The target is a DUF952 domain-containing protein from Acidimicrobiales. Its binding site combines a short helix bearing proline, leucine and glutamate with a neighbouring cluster of histidines and other aromatic residues.

Target sequence: MALDELRPDALYHLASSAEWAEHQAAGEIAPPSLGLEGFVHCSYGRQVAGTVEKHFAGATDLLVLELDPSALGDVALVEEDSYGSGQAFPHAYGPIPVAAVVASVRVR

Starting minibinder, 85 residues: RRLRELGSFDLDELEEFAEELARHRPDARLRLEVERRPEGRRRRRRRVREVEMTAAELASQLRSADPYLREYRYRITEIIYEEER

The predicted pose of the binder on its target:
């Protein structure tokens, strides 16, 4: 799967297939970053390639989960530069309902 | 009951500590400061967030292999034990 086929302004969350299965069983995406950082990391389509290179370079099992921002309910989506990279990323301040996932695409 | 205050941990060190503590004292509560790693030679303002959870909760969360958490260092500022355990 080519990462440049992602819609550049669409909202995505990256997860392994095992993580995605756990999210589906729980009904929500609530990875450890939610508890430890206070938010769930997301990326716009134009950012996904960089995110994969920086954080998932060794991953052999990786899905891109497309999110419907209108289905986030009360979860705030805030653009922040938490790493000081000079680029802001969308952060979801709460668990993302699995119902907000409109597509899953394997990219590794 | 403050047991000890340590220097900062990376994610792998924190996971090992949490796993060992959870094995013996799963209900011990830890207070953590989440700090940004220093970048290069320049000092940057660190984002400091304080969280509290049990050793069992922390060990469970760290097993999920969340790569974003590698961007931070972690200071354990307090460990609180229950004597009944």
């Amino acid at each position: 799967m080519a990462l440049d086929e992602l819609r550049p302004d669409a909202l995505y969350h990256l997860a392994s297939s095992a993580e995605w299965a756990e999210h589906q069983a729980a009904g929500e995406i609530a990875p450890p970053s939610l508890g430890l950082e206070g938010f769930v990391h997301c990326s716009y389509g134009r950012q996904v390639a960089g995110t994969v290179e920086k954080h998932f370079a060794g991953a052999t099992d990786l899905l891109v989960l497309e999110l419907d921002p209108s289905a986030l309910g009360d979860v705030a989506l805030v653009e922040e530069d938490s790493y000081g990279s000079g680029q802001a990323f969308p952060h979801a301040y709460g668990p993302i309902p699995v119902a907000a996932v409109v597509a899953s695409v394997r990219v590794r | 009951r403050r047991l000890r205050e340590l220097g900062s941990f990376d994610l792998d060190e924190l996971e090992e500590f949490a796993e060992e503590l959870a094995r013996h004292r799963p209900d011990a509560r830890l207070r953590l400061e989440v700090e940004r790693r220093p970048e290069g030679r320049r000092r940057r303002r660190r984002r400091v967030r304080e969280v509290e959870m049990t050793a069992a909760e922390l060990a469970s969360q760290l097993r999920s292999a969340d790569p974003y958490l590698r961007e931070y260092r972690y200071r354990i500022t307090e460990i609180i034990y229950e004597e009944e355990r």

The short target helix presents P32, S33, G35, L36 and E37, while the cluster comprises H41, H55, F56 and Y83, with T51 alongside. All structures and effects on binding described here are computed estimates, not measurements. Each design is built from and compared with the reference, the best binder so far, which is initially the starting sequence.

Once R36E+E39D+R49H+E71R is made, the predicted interaction is undermined. In the reference, binder R36 hydrogen-bonds to the backbone of target S82 and Y83, and binder R49 lies against target E37. The variant cannot be placed reliably. Losing these strand arginines may matter, but the mutations are not separated.

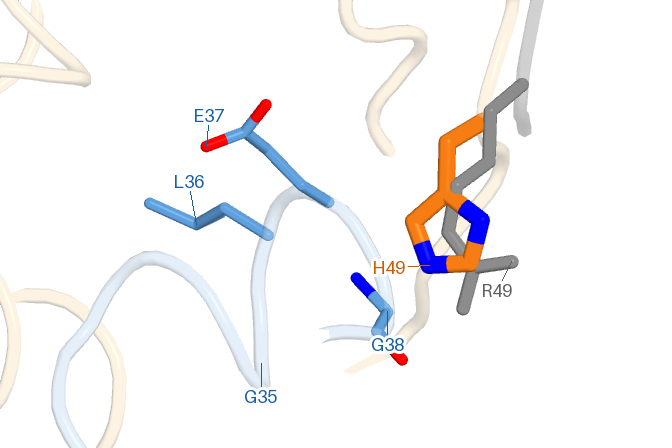
R49H beside target L36 and E37, with the old side chain gray, the new one orange and target residues blue. In every panel, a dashed line is a polar contact in that particular model; a bond that most other predictions lack is treated as absent in the text.

After R36E+R47G+D66M+Y68W, the binder is expected to lose affinity relative to the reference. Binder D66, in the loop before helix 3, originally hydrogen-bonds to the backbone of target S33, while binder Y68 sits in the aromatic cluster. Methionine is a poor hydrogen-bond partner and tryptophan may be too bulky, although no dependable pose supports either explanation.

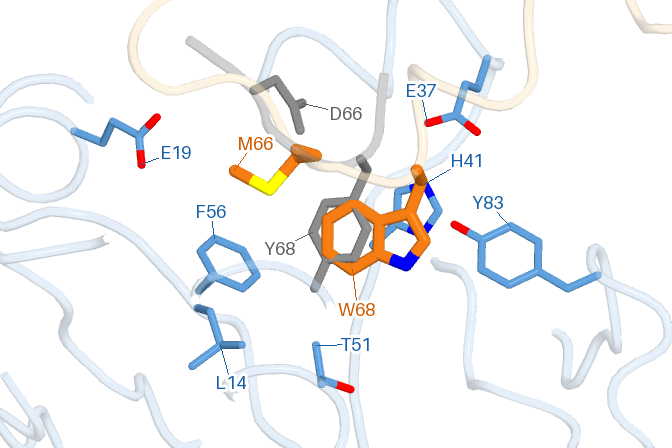
Y68W and D66M, with target residues including H41, T51, F56 and Y83.

The prediction is that Q61M+Y68R+L69R+E71S greatly weakens binding. Binder L69, beside Y68 on helix 3, normally nestles against target P32, S33, L36 and E37. Both packing side chains become charged, a likely reason why no convincing complex emerges.

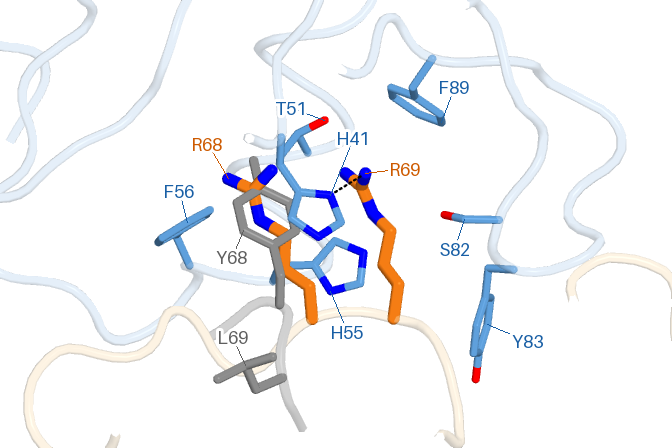
Y68R and L69R, with target H41, H55, F56 and Y83.

Once Y68K is made, the modelled interaction is severely undermined. The tyrosine contacts target H41, T51, H55 and F56, and its backbone hydrogen-bonds to target Y83. With lysine, the binder's placement becomes uncertain. This single mutation suggests that a flexible, charged chain cannot replace a flat ring here.

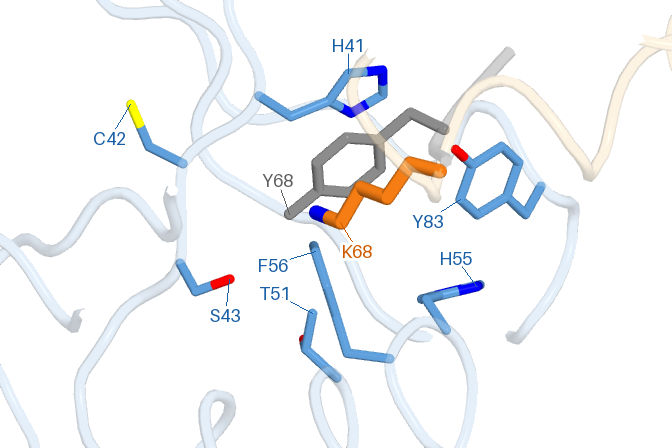
Y68K among target H41, T51, H55, F56 and Y83.

After A65N, predicted affinity is about level with the reference. Either residue at this loop position only grazes target E19. Elsewhere, binder R36 trades its hydrogen bonds to the target backbone for a salt bridge with target E37, among other shifts that bring no net benefit. Alanine stays.

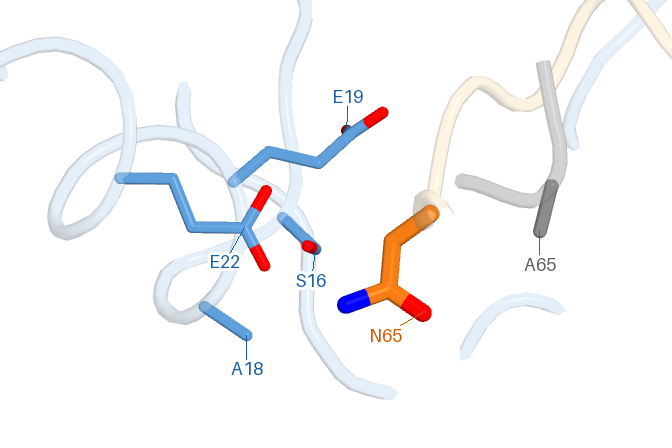
A65N near target E19 and E22.

R44N is expected to leave binding essentially unchanged and is not retained. Neither side chain makes a lasting contact with the target, so this loop position appears to contribute little to recognition.

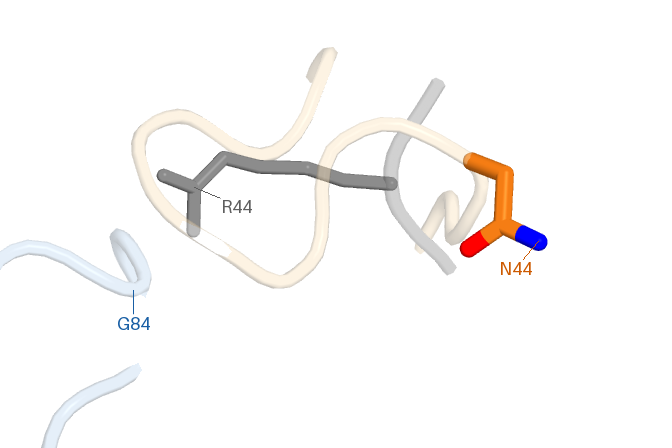
R44N, with target G84.

Once R49K+L62F+L69Q+Y72F is made, the computed interaction is weakened. Binder Y72, on strand 5, loses the hydroxyl available to hydrogen-bond with target E37, and the leucine facing the short target helix turns polar. Either could be costly, but the variant has no trustworthy pose and the cause remains open.

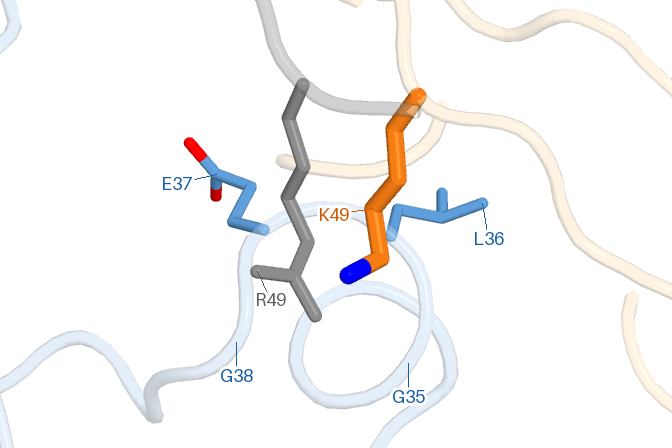
R49K beside target G35, L36, E37 and G38.

After Q61L, the binder is expected to roughly match the reference in affinity. On helix 2, glutamine only brushes target P32, G35 and L36, whereas leucine settles against the P32 ring. Binder Y68 meanwhile loses contact with target F56, so gains and losses may cancel. The reference stands.

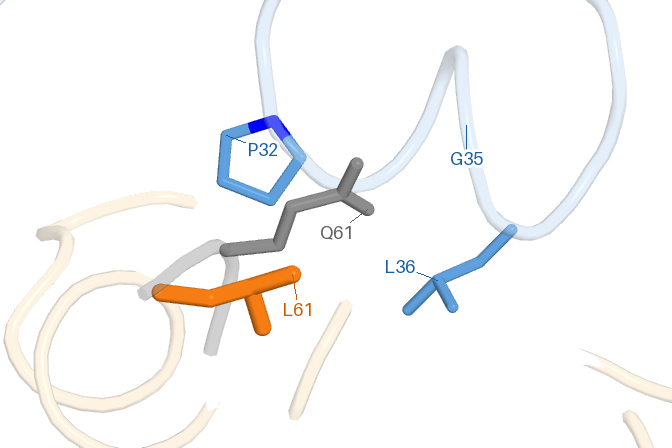
Q61L facing target P32, G35 and L36.

The prediction is that E71R leaves binding about the same. The helix 3 glutamate rests against target H55 and Y83; arginine keeps the Y83 contact and forms a salt bridge with target E37. Ion pairs often gain little because both charges must shed water, which may apply here. Glutamate stays.

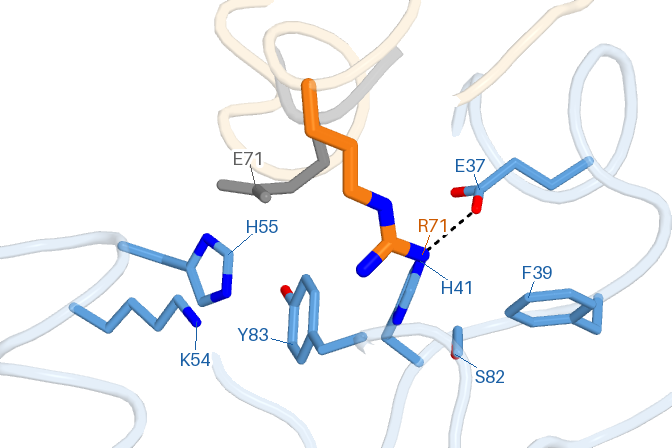
E71R, with target E37, H55 and Y83.

Once P67W is made, the predicted interaction is undermined. The proline, at the start of helix 3, fits against target H55 and F56, while the tryptophan variant finds no reliable position. A compact ring that also suits the first turn of a helix is probably hard to replace with a bulky one.

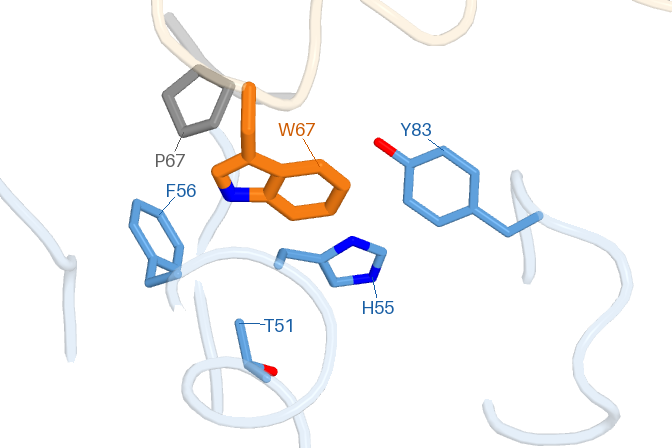
P67W beside target T51, H55, F56 and Y83.

After M53Y, the binder shows a predicted gain in affinity, and this design becomes the reference. Both side chains reach from strand 4 to target L36. Elsewhere, binder V34 now meets that leucine too, and binder R49 hydrogen-bonds to the backbone of target G35. The stiffer, broader ring may help seat the strands against the short target helix.

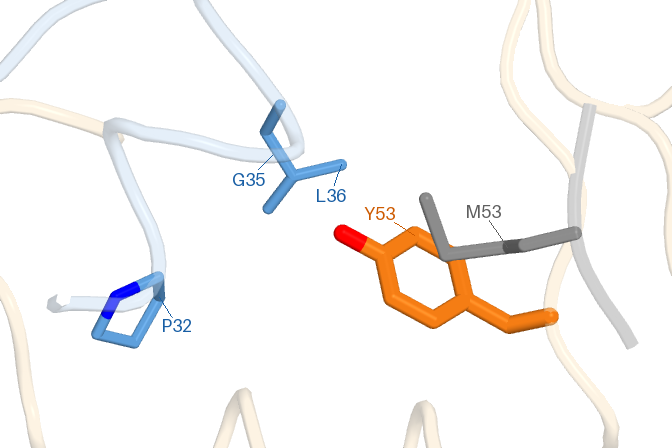
M53Y, with target P32, G35 and L36.

A65P is predicted to strengthen binding greatly, and joins M53Y in the reference. The alanine now has no steady contact, and proline only skims target E19 and P32, so direct packing explains little. Its binder neighbour D66, however, exchanges contact with target P32 for P31 and S33, adding a hydrogen bond to S33. Proline restricts backbone rotation and plausibly holds the loop in a shape suited to binding, which asparagine would not do.

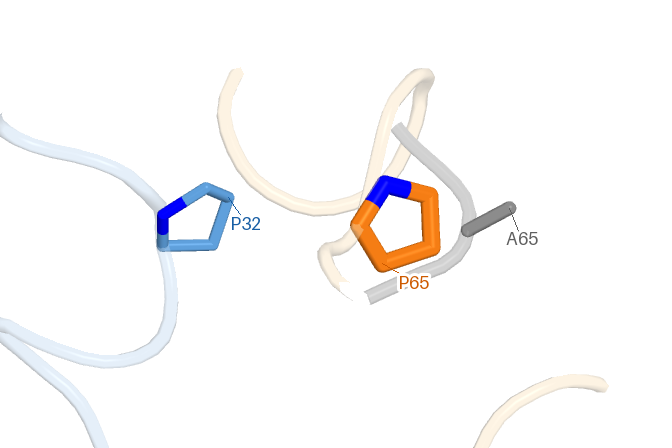
A65P near target P32.

Once E5D+V34L+Q61I+S64L is made, the modelled interaction is strengthened, and all four mutations enter the reference. In the loop, binder L64 lies against target E22 and P32, which serine scarcely reached. Binder I61 and L34 keep their predecessors' contacts with target P32 and L36 respectively, while binder position 5 stays out of contact. Binder Y53 also gains a hydrogen bond to the backbone of target G35, as other backbone bonds shift or disappear. Better nonpolar coverage of the short helix is a reasonable explanation, but no single mutation can take the credit.

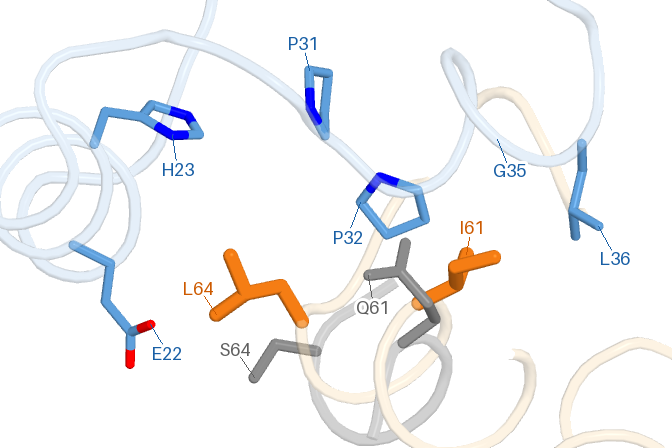
S64L and Q61I, with target E22, P32, G35 and L36.

After L69Y, a large loss in affinity is expected. Leucine fits against target P32, S33, L36 and E37, whereas tyrosine leaves the complex poorly defined. The space probably suits a branched aliphatic group and cannot accommodate a longer, rigid ring.

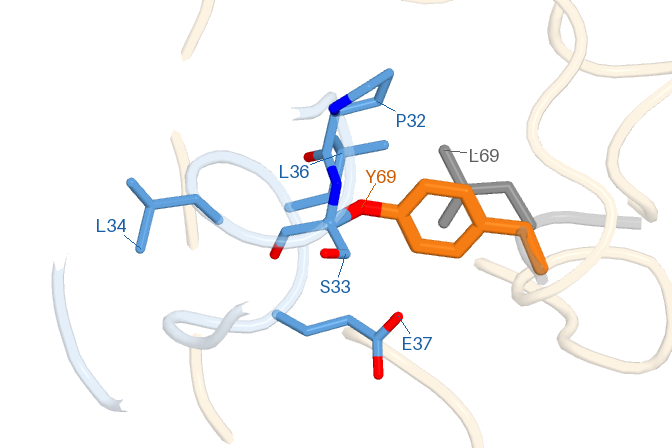
L69Y against target P32, S33, L36 and E37.

The prediction is that L32A+L62M+L69R+E71V sharply weakens binding. Binder L32 and L62 originally just graze target L36, and binder E71 contacts target H55 and Y83. No credible pose results. Placing a charge at the closely packed position 69 is the leading suspect, since every design replacing that leucine fares worse, but the other mutations may contribute.

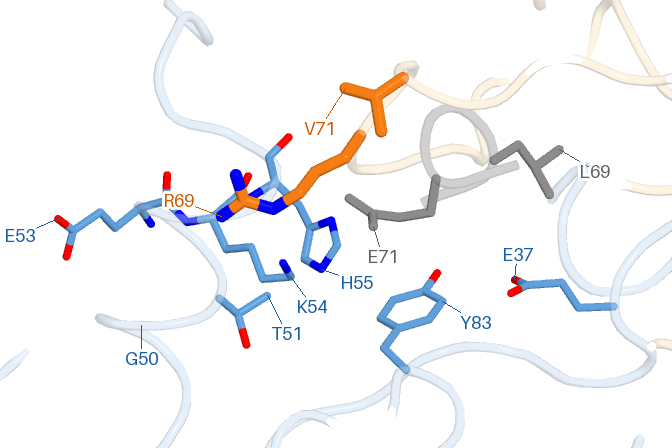
L69R and E71V, with the variant laid onto the reference pose near target E37, K54, H55 and Y83.

Once E71T is made, the predicted interaction is preserved at about the reference level. Threonine keeps the contact with target Y83 but gives up H55, while binder E39 gains a salt bridge to target K54. As with arginine, position 71 appears tolerant, and glutamate is retained.

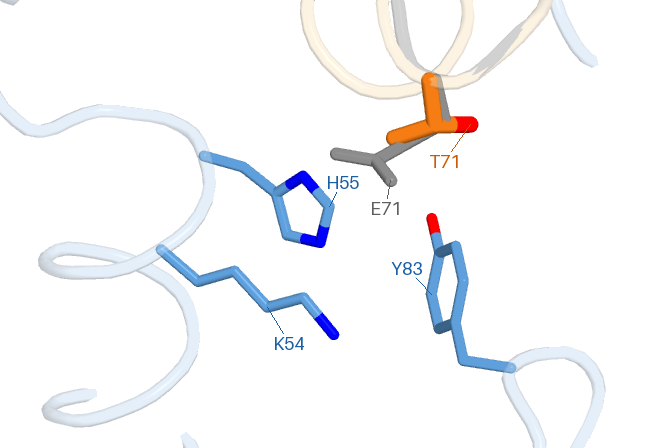
E71T beside target K54, H55 and Y83.

After Y74R, the binder is expected to lose affinity. Arginine on strand 5 still touches target L36, as tyrosine does, but binder L34 loses that same partner and binder R36 no longer packs against target Y83. The ring may therefore support the packing around it.

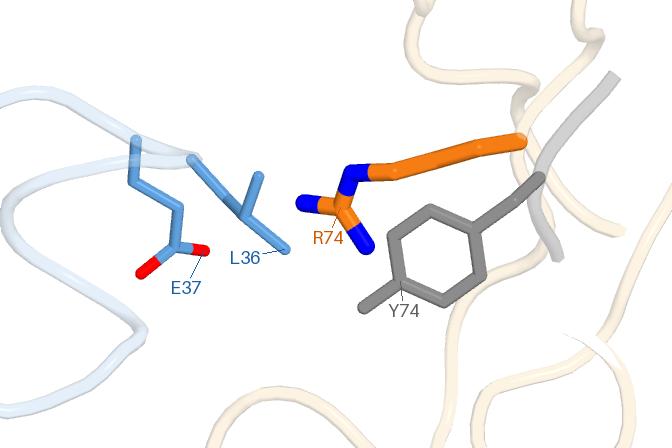
Y74R, with target L36 and E37.

Y68F is predicted to leave binding about unchanged, so tyrosine stays. Phenylalanine retains the contacts with target H41, H55 and F56 and the backbone hydrogen bond to target Y83, and adds packing against target T51 and Y83. Set beside Y68K, this suggests that the ring matters and the hydroxyl is dispensable.

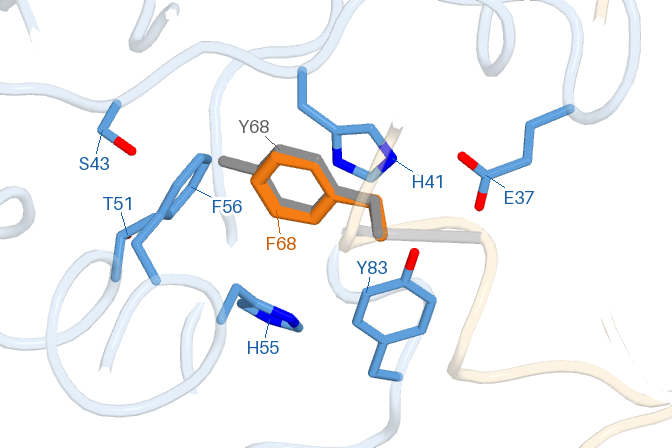
Y68F among target H41, T51, H55, F56 and Y83.

Once Y74N is made, the computed interaction is severely undermined. The short, polar asparagine loses the contact with target L36 and finds no steady replacement. The order of tyrosine, then arginine, then asparagine is consistent with a need for nonpolar surface that reaches this leucine.

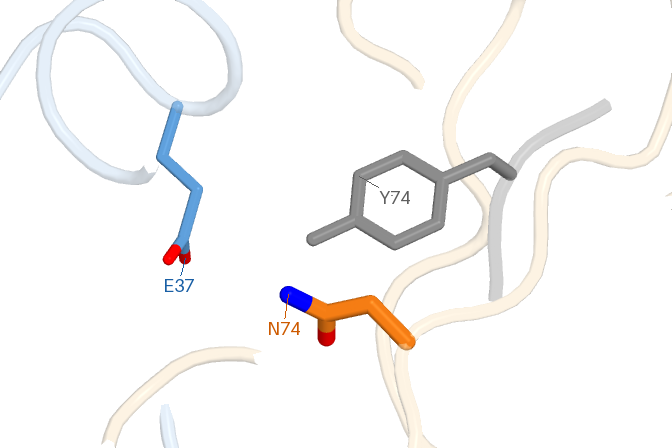
Y74N near target E37, with the old binder laid onto the new pose.

The best design overall carries E5D+V34L+M53Y+Q61I+S64L+A65P. Its interface is modelled with confidence, and it is predicted to bind far better than the starting binder.

Final sequence: RRLRDLGSFDLDELEEFAEELARHRPDARLRLELERRPEGRRRRRRRVREVEYTAAELASILRLPDPYLREYRYRITEIIYEEER

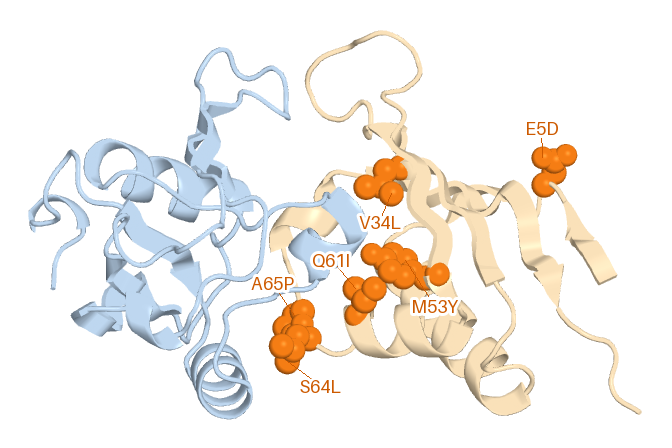
The final complex, with the target pale blue, the binder pale orange and side chains that differ from the start as orange spheres.

The predictions favor a closely fitted core on binder helix 3: compact P67 against target H55 and F56, tyrosine or phenylalanine at 68 in the aromatic cluster, and L69 against the short target helix. Around this core, they favor binder tyrosines at 53 and 74 near target G35 and L36, and proline at 65 beside the D66 that hydrogen-bonds to target S33. Aliphatic residues at binder positions 34, 61 and 64 cover target L36 and P32, although their benefit appears only in a combined design. Binder R36, R49 and Y72 supply hydrogen bonds around target Y83 and E37, with their individual worth untested.

Binder positions 44 and 71 tolerate the single mutations tried, and a new salt bridge does not by itself ensure a predicted gain. The changes to avoid, on this computed evidence, are a positive charge at 68, charged or polar replacements at 69, large rings at 67 or 69, and exchanging the ring at 74 for a charged or short polar side chain.